A helical minibinder on a plant E2 ubiquitin-conjugating enzyme

The surface covered by the binder is a patch of β-sheet on an E2 ubiquitin-conjugating enzyme from a flowering plant. It has a largely nonpolar centre, with loops bearing acidic side chains on one side and the end of the target's chain on another. The binder, 65 residues long, lays two helices across it. All structures and binding effects described here come from computation rather than measurement.

Target sequence: MVKNTIDYLCKHPVDGFSAGLVDEKNIFEWNVTIIGPPDTLYEGGFFNAIMSFPQNYPNSPPTVRFTSDMWHPNVYSDGRVCISILHPPGDDPSGYELASERWTPVHTVESIMLSIISMLSGPNDESPANVEAAKEWREKRDEFKKKVSRCVRKSQEML

Starting binder sequence: MSENRRRIEKIASLLEALFYRKQREVEKHERGDGGNPEEFMEYLRKILRLIEFVFRKLLEAIRKQ

Computed backbone of the complex, before any changes:
Amino acid sequence: MVKNTIDYLCKHPVDGFSAGLVDEKNIFEWNVTIIGPPDTLYEGGFFNAIMSFPQNYPNSPPTVRFTSDMWHPNVYSDGRVCISILHPPGDDPSGYELASERWTPVHTVESIMLSIISMLSGPNDESPANVEAAKEWREKRDEFKKKVSRCVRKSQEML
Amino acid sequence: MSENRRRIEKIASLLEALFYRKQREVEKHERGDGGNPEEFMEYLRKILRLIEFVFRKLLEAIRKQ
Repeated sequence: MVKNTIDYLCKHPVDGFSAGLVDEKNIFEWNVTIIGPPDTLYEGGFFNAIMSFPQNYPNSPPTVRFTSDMWHPNVYSDGRVCISILHPPGDDPSGYELASERWTPVHTVESIMLSIISMLSGPNDESPANVEAAKEWREKRDEFKKKVSRCVRKSQEML
Repeated sequence: MSENRRRIEKIASLLEALFYRKQREVEKHERGDGGNPEEFMEYLRKILRLIEFVFRKLLEAIRKQ
């Protein structure tokens, strides 16, 4: 399953990202590069991230962690992406709250990547992973833009 | 597998993705589904500059191999 997906993605161009293995011997660790969406502050960026697949995938979601500098309300300071489809089922005490927004096994690598690209296009500052970035997004948009511009430039230089 | 070979493969993949993105926008414009002509030309200038930048990075990586 995971090996066939990486083989497919290497042969079929996908708008917005590229994918490869970190190590040929471990198909459960992928290096993905996200191309900053057009008409966003991230435009022109080439942001590297590690996608890690758990042993029970697809019952549990993979994790995604940016290794490039990233300034975004929904990305922790250590690079981990915090969006609802990457949240495991069953951690909610009620069991029903926001179930439609959490991980289900029908999600694919492509749907995950599209969700991350959507996140870059529209930050959610109501439940931030990075409180300082969320505050800048709301209150100091010019400072936010400057930090993102630096991230974009760094991602290009590291290419 | 050397680190530089993986870098070359990654940059080549990104270049291919950018050409694909450009081609899709050209096809949309030819069908009349894209934005106005001025927005399309601005997009073309931006995407072609980005393609040129990535191509230069690819050549740099090949030169070190």

At the outset, binder Leu14 and Leu18 on the first helix and Leu50, Phe53 and Val54 on the second gather around target Phe46. At the rim, binder Arg21 pairs with target Asp15, and binder Lys46 with target Glu43. Each round is compared with the working design, the best so far, and every substitution is in the binder.

The first round makes Ser13→Gly/Lys46→Arg, and the variant ranks higher, becoming the working design. Position 13 only grazes target Ser18, before and after. Lys46 formed a salt bridge with target Glu43, whereas Arg46 bridges Asp39 as well, plausibly because its broad guanidinium group can serve neighbouring carboxylates. Binder Arg21 also gains a hydrogen bond to the backbone of target Gly36. This round alone cannot divide the credit.

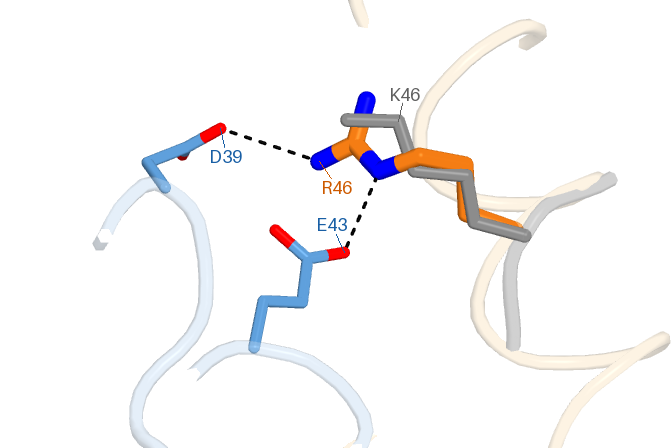
Lys46→Arg beside target Asp39 and Glu43, with the old side chain gray, the new one orange and target residues blue. Only one of the repeated predictions is pictured each time, with dashes for its possible hydrogen bonds; the text follows the consensus of the predictions, so the two can differ.

Ala17→His/Tyr43→Asn is predicted to bind worse and is set aside. Ala17, on the first helix, sat lightly against the target loop around Asp15; histidine presses into it, hydrogen bonding to the backbone of Val14, Gly16 and Phe17. However, Asn43 on the second helix gives up the tyrosine's packing on target Pro38, and binder Leu18 loses target Ile35. New hydrogen bonds evidently do not guarantee a better design, though either substitution could be responsible.

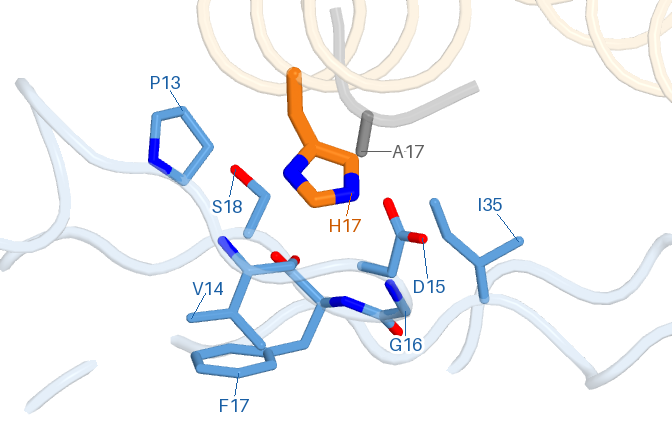
Ala17→His among target residues Pro13 to Ser18 and Ile35.

With Arg46→Ala, the design ranks lower, so arginine stays. Alanine hardly reaches target Glu43, the salt bridges to it and Asp39 vanish, and binder Arg21 loses its bond to target Gly36. This acidic edge appears to reward a long, positive side chain.

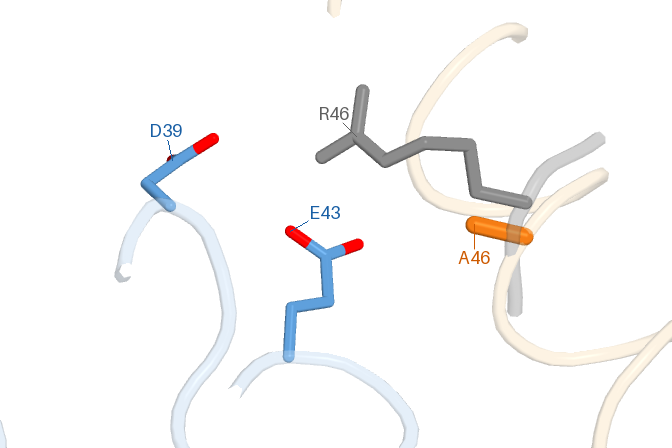
Arg46→Ala near target Asp39 and Glu43.

Ala17→Val/Lys57→Gln comes out far behind in the prediction and is dropped. The variant has no reliable placement on the target, so its contacts cannot be read. Branched valine may crowd the loop that alanine just brushed, or glutamine may fail to replace the lysine's packing on target Leu159.

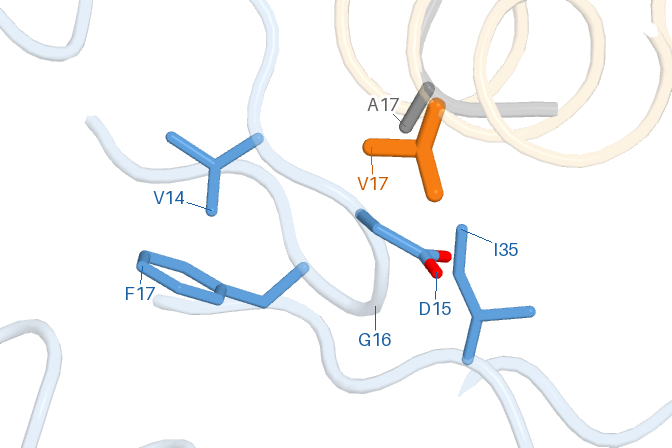
Ala17→Val laid onto the earlier design's pose, with target Val14 to Phe17 and Ile35.

Tyr43→Arg is predicted to improve binding and joins the working design. The tyrosine rested on target Pro38, while the arginine makes only glancing contact with Asp39, and binder Tyr20 picks up target Val14. Such modest changes explain little, but extra positive charge beside an acidic loop is a plausible benefit.

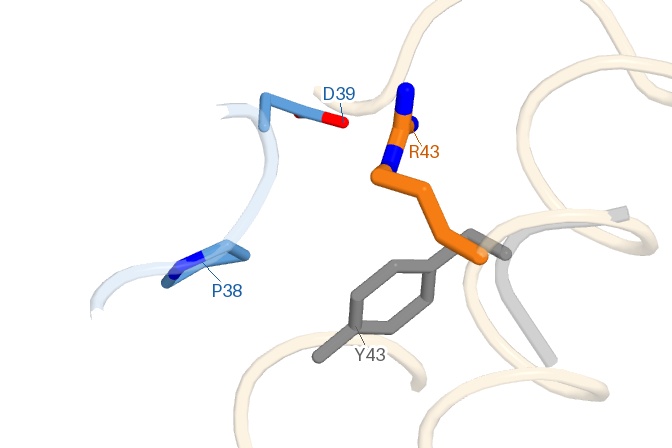
Tyr43→Arg beside target Pro38 and Asp39.

Ala17→Pro/Leu18→Thr ranks much lower and is discarded, with no dependable binding arrangement emerging. Proline lacks the backbone NH that a helix needs, and threonine is shorter and more polar than the leucine that covered target Ile35 and Phe46. Either could undermine the first helix's fit.

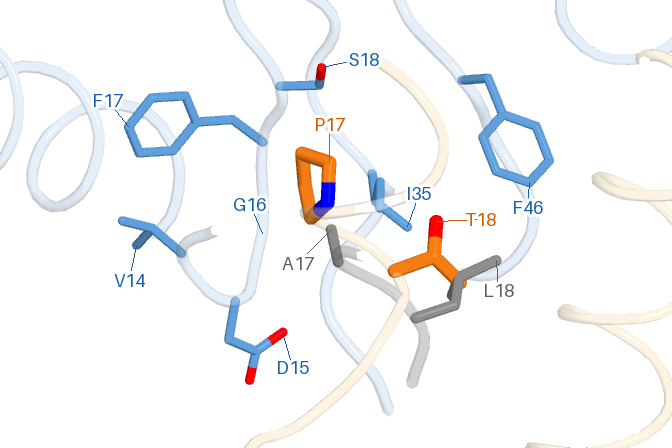
Ala17→Pro/Leu18→Thr laid onto the earlier design's pose, with target Val14 to Ser18, Ile35 and Phe46.

After Tyr20→Val, the design comes out ahead in the prediction, and valine is kept. Tyrosine lay against target Val14 and Asp15; valine retains these and also meets Pro13. A compact nonpolar group seems to fit this loop more closely than a large ring.

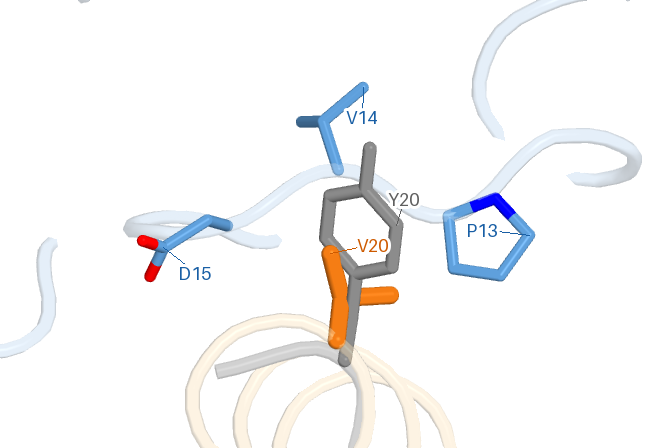
Tyr20→Val against target Pro13, Val14 and Asp15.

Arg21→Lys is predicted to impair binding severely and is not adopted. Lysine keeps the salt bridge to target Asp15 but loses the arginine's packing on Ile35 and its hydrogen bonds to the backbone of Ile35 and Gly36. Binder Leu18 and Val20 also lose touch with target Phe46 and Val14, respectively. Since the charge is unchanged, the likely difference is the guanidinium group, which can hold a carboxylate and backbone carbonyls at once.

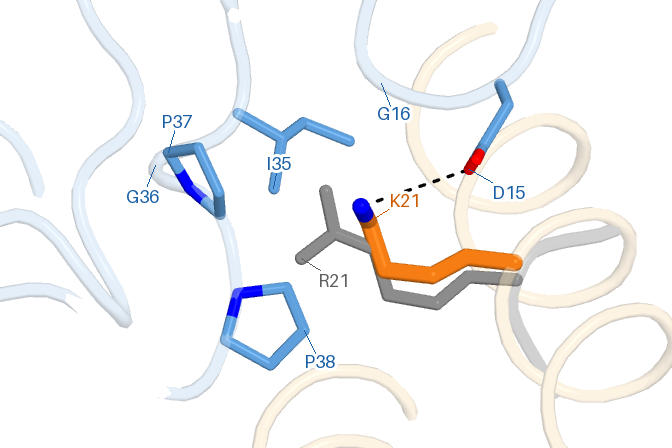
Arg21→Lys with target Asp15, Gly16 and Ile35 to Pro38.

Arg43→Leu ranks far lower, leaving arginine in place. In the working design, that arginine now lies against target Asp39; with leucine, the binder's position becomes uncertain. A purely aliphatic side chain probably suits this charged edge poorly.

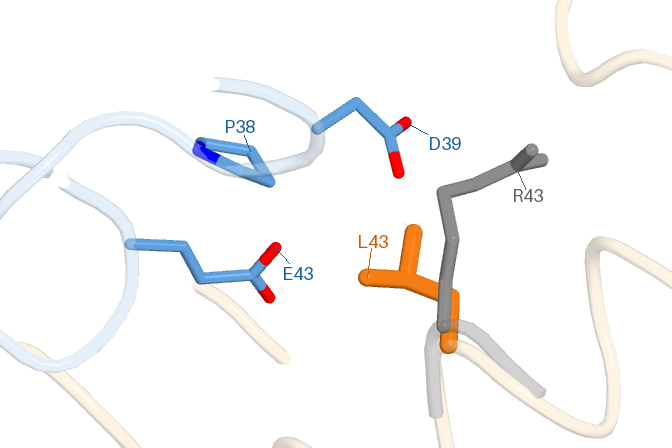
Arg43→Leu laid onto the earlier design's pose, near target Pro38, Asp39 and Glu43.

The pair Glu16→Tyr/Arg21→Lys is predicted to bind much worse and is rejected. Glu16 packed against target Pro13, but the variant yields no trustworthy complex to compare. Lys21 already caused a large drop by itself, so little can be learned about the tyrosine.

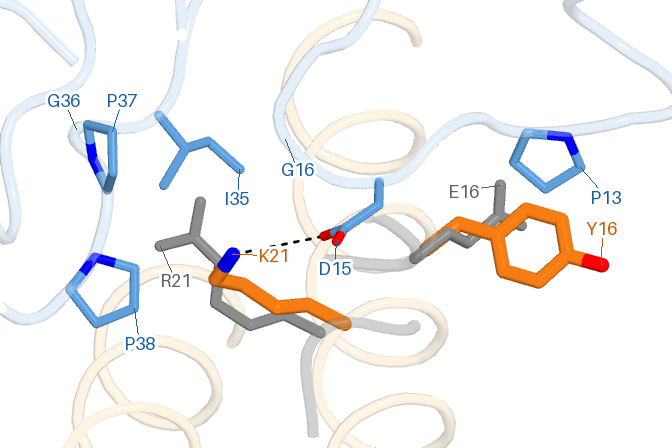
Glu16→Tyr/Arg21→Lys with target Pro13, Asp15, Gly16 and Ile35 to Pro38.

Leu14→Ile/Phe53→Leu ranks higher, and both substitutions enter the working design. Ile14 keeps target Thr33 and Phe46 while releasing Ser18 and Ile35. Leu53 keeps target Gln156 but leaves Phe46 and Leu159. The thinner contacts do not account for the gain. The nonpolar centre may simply fit more comfortably, and neither substitution can be credited separately.

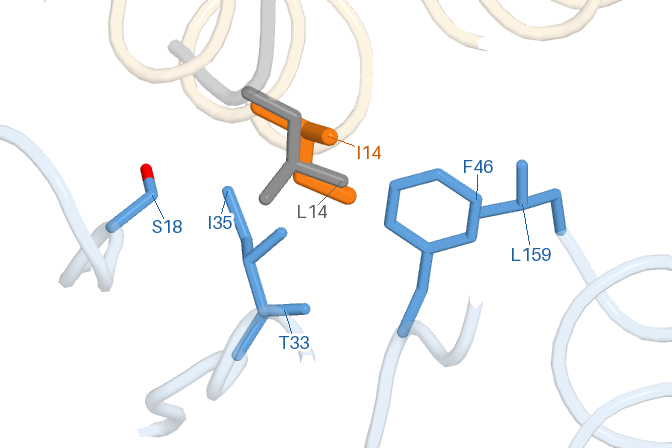
Leu14→Ile with target Ser18, Thr33, Ile35, Phe46 and Leu159.

Gly13→Ile/Leu18→Ala falls far behind in the prediction and is abandoned. Isoleucine adds packing on target Ser18, but alanine scarcely reaches Ile35 and loses Phe46, both of which leucine covered. A gap in the nonpolar centre is the likelier cause, although the isoleucine may contribute.

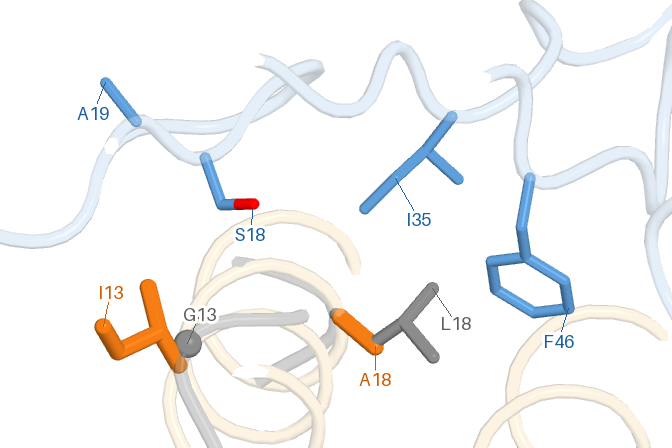
Gly13→Ile/Leu18→Ala with target Ser18, Ala19, Ile35 and Phe46.

Gly13→Tyr/Glu16→Ile is predicted to bind worse and is not retained. Tyrosine reaches target Cys10, and isoleucine rests on target Pro13 as glutamate did, while binder Leu18 loses target Ile35. The added bulk may nudge the first helix out of place, but the two effects cannot be separated.

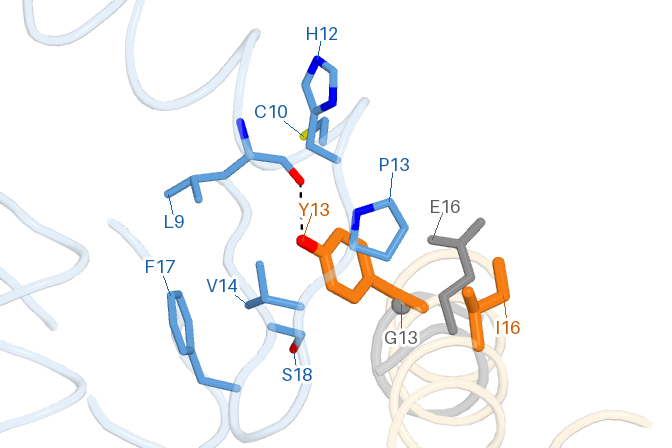
Gly13→Tyr/Glu16→Ile near target Cys10, Pro13, Val14, Phe17 and Ser18.

Gly13→Ser ranks about the same, so glycine remains. Serine hydrogen bonds to target Ser18, while binder Leu18 again loses target Ile35. Because restoring the original residue matters so little, the first round's gain probably came from Arg46.

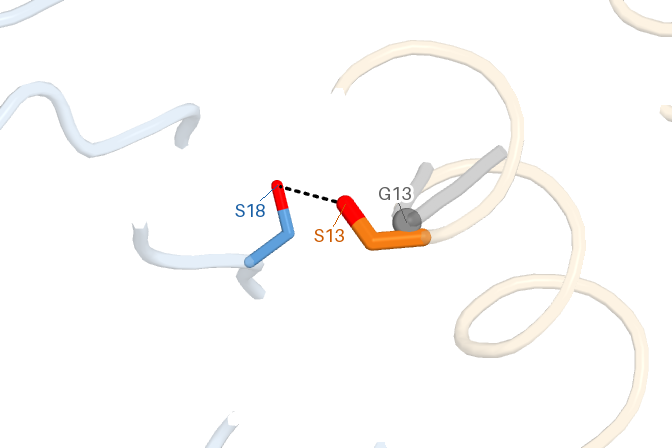
Gly13→Ser beside target Ser18.

Arg6→Lys/Glu25→Gln leaves predicted binding essentially unchanged and is not carried forward. Lys6, early in the first helix, hydrogen bonds to the backbone of target Val22, which arginine only brushed. Position 25 makes no lasting target contact with either residue, and binder Leu18 slips from target Ile35.

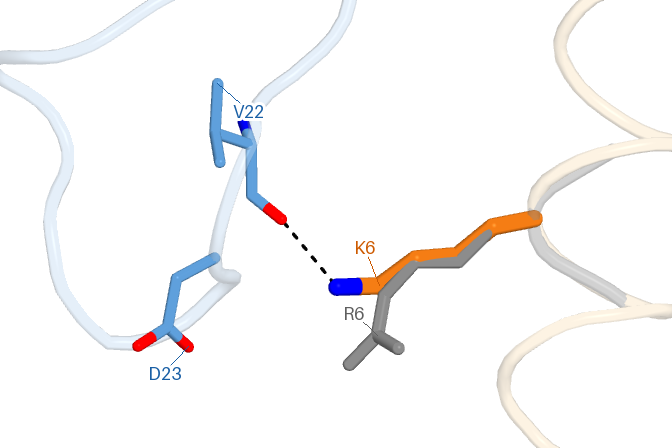
Arg6→Lys near target Val22 and Asp23.

Lys10→Arg comes out level in the prediction, and lysine stays. Its hydrogen bond to target Asn48 gives way to faint contacts with Asn31, Thr33, Asn48 and Met158, and binder Arg46 loses its packing on target Glu43. Either basic residue seems acceptable here.

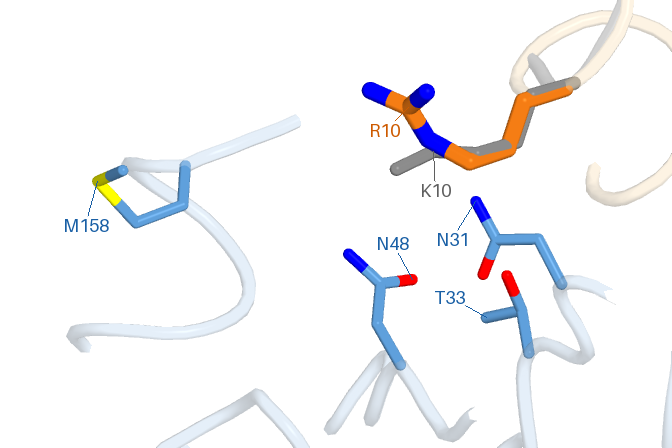
Lys10→Arg with target Asn31, Thr33, Asn48 and Met158.

Arg6→Lys on its own also ranks about the same, and the working design stands. This time lysine, like arginine, merely skims target Val22, suggesting that its earlier hydrogen bond was incidental.

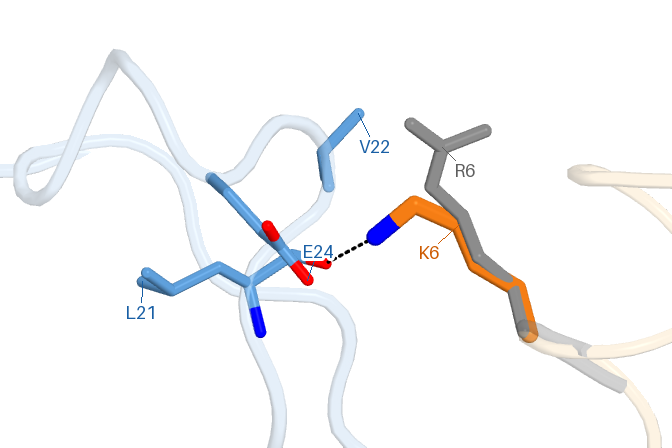
Arg6→Lys near target Leu21, Val22 and Glu24.

The best design overall carries Ser13→Gly/Leu14→Ile/Tyr20→Val/Tyr43→Arg/Lys46→Arg/Phe53→Leu. It ranks far higher than the starting binder, and its interface is predicted with confidence. In this model, binder Arg43 forms a salt bridge with target Asp39, and binder Arg24 joins Arg21 on target Asp15.

Final binder sequence: MSENRRRIEKIAGILEALFVRKQREVEKHERGDGGNPEEFMERLRRILRLIELVFRKLLEAIRKQ

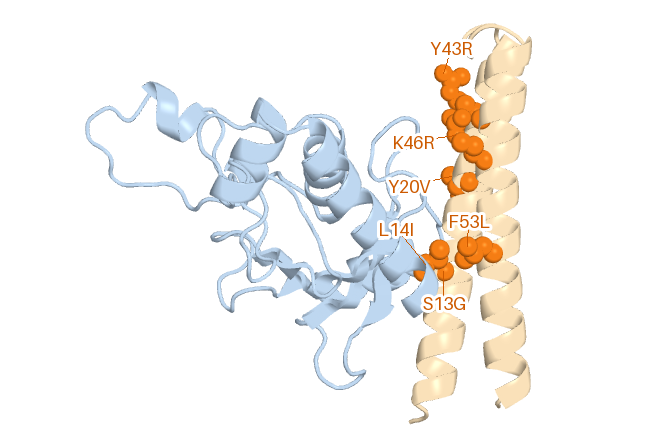
The final complex, with the target pale blue, the binder pale orange and the side chains that differ from the start as orange spheres.

Against this target, the predictions favor a nonpolar centre bordered by positive charge. Medium-sized aliphatic residues at binder positions 14, 18, 50 and 54 cover target Phe46 and the adjoining Thr33, Ile35 and Gly44, with Leu53 on target Gln156. Compact valine at binder position 20 suits the loop from target Pro13 to Asp15. Arginine is preferred at binder position 21, where it links target Asp15 to the backbone of Ile35 and Gly36, and at 43 and 46, facing target Asp39 and Glu43. Binder positions 6 and 10 accept lysine or arginine, and 13 accepts glycine or serine.

The predictions most clearly disfavor lysine at binder position 21, leucine at 43 and alanine at 46. Shortening Leu18, replacing Ala17 and putting bulk at 13 also look unfavorable, although each was tried only alongside another substitution.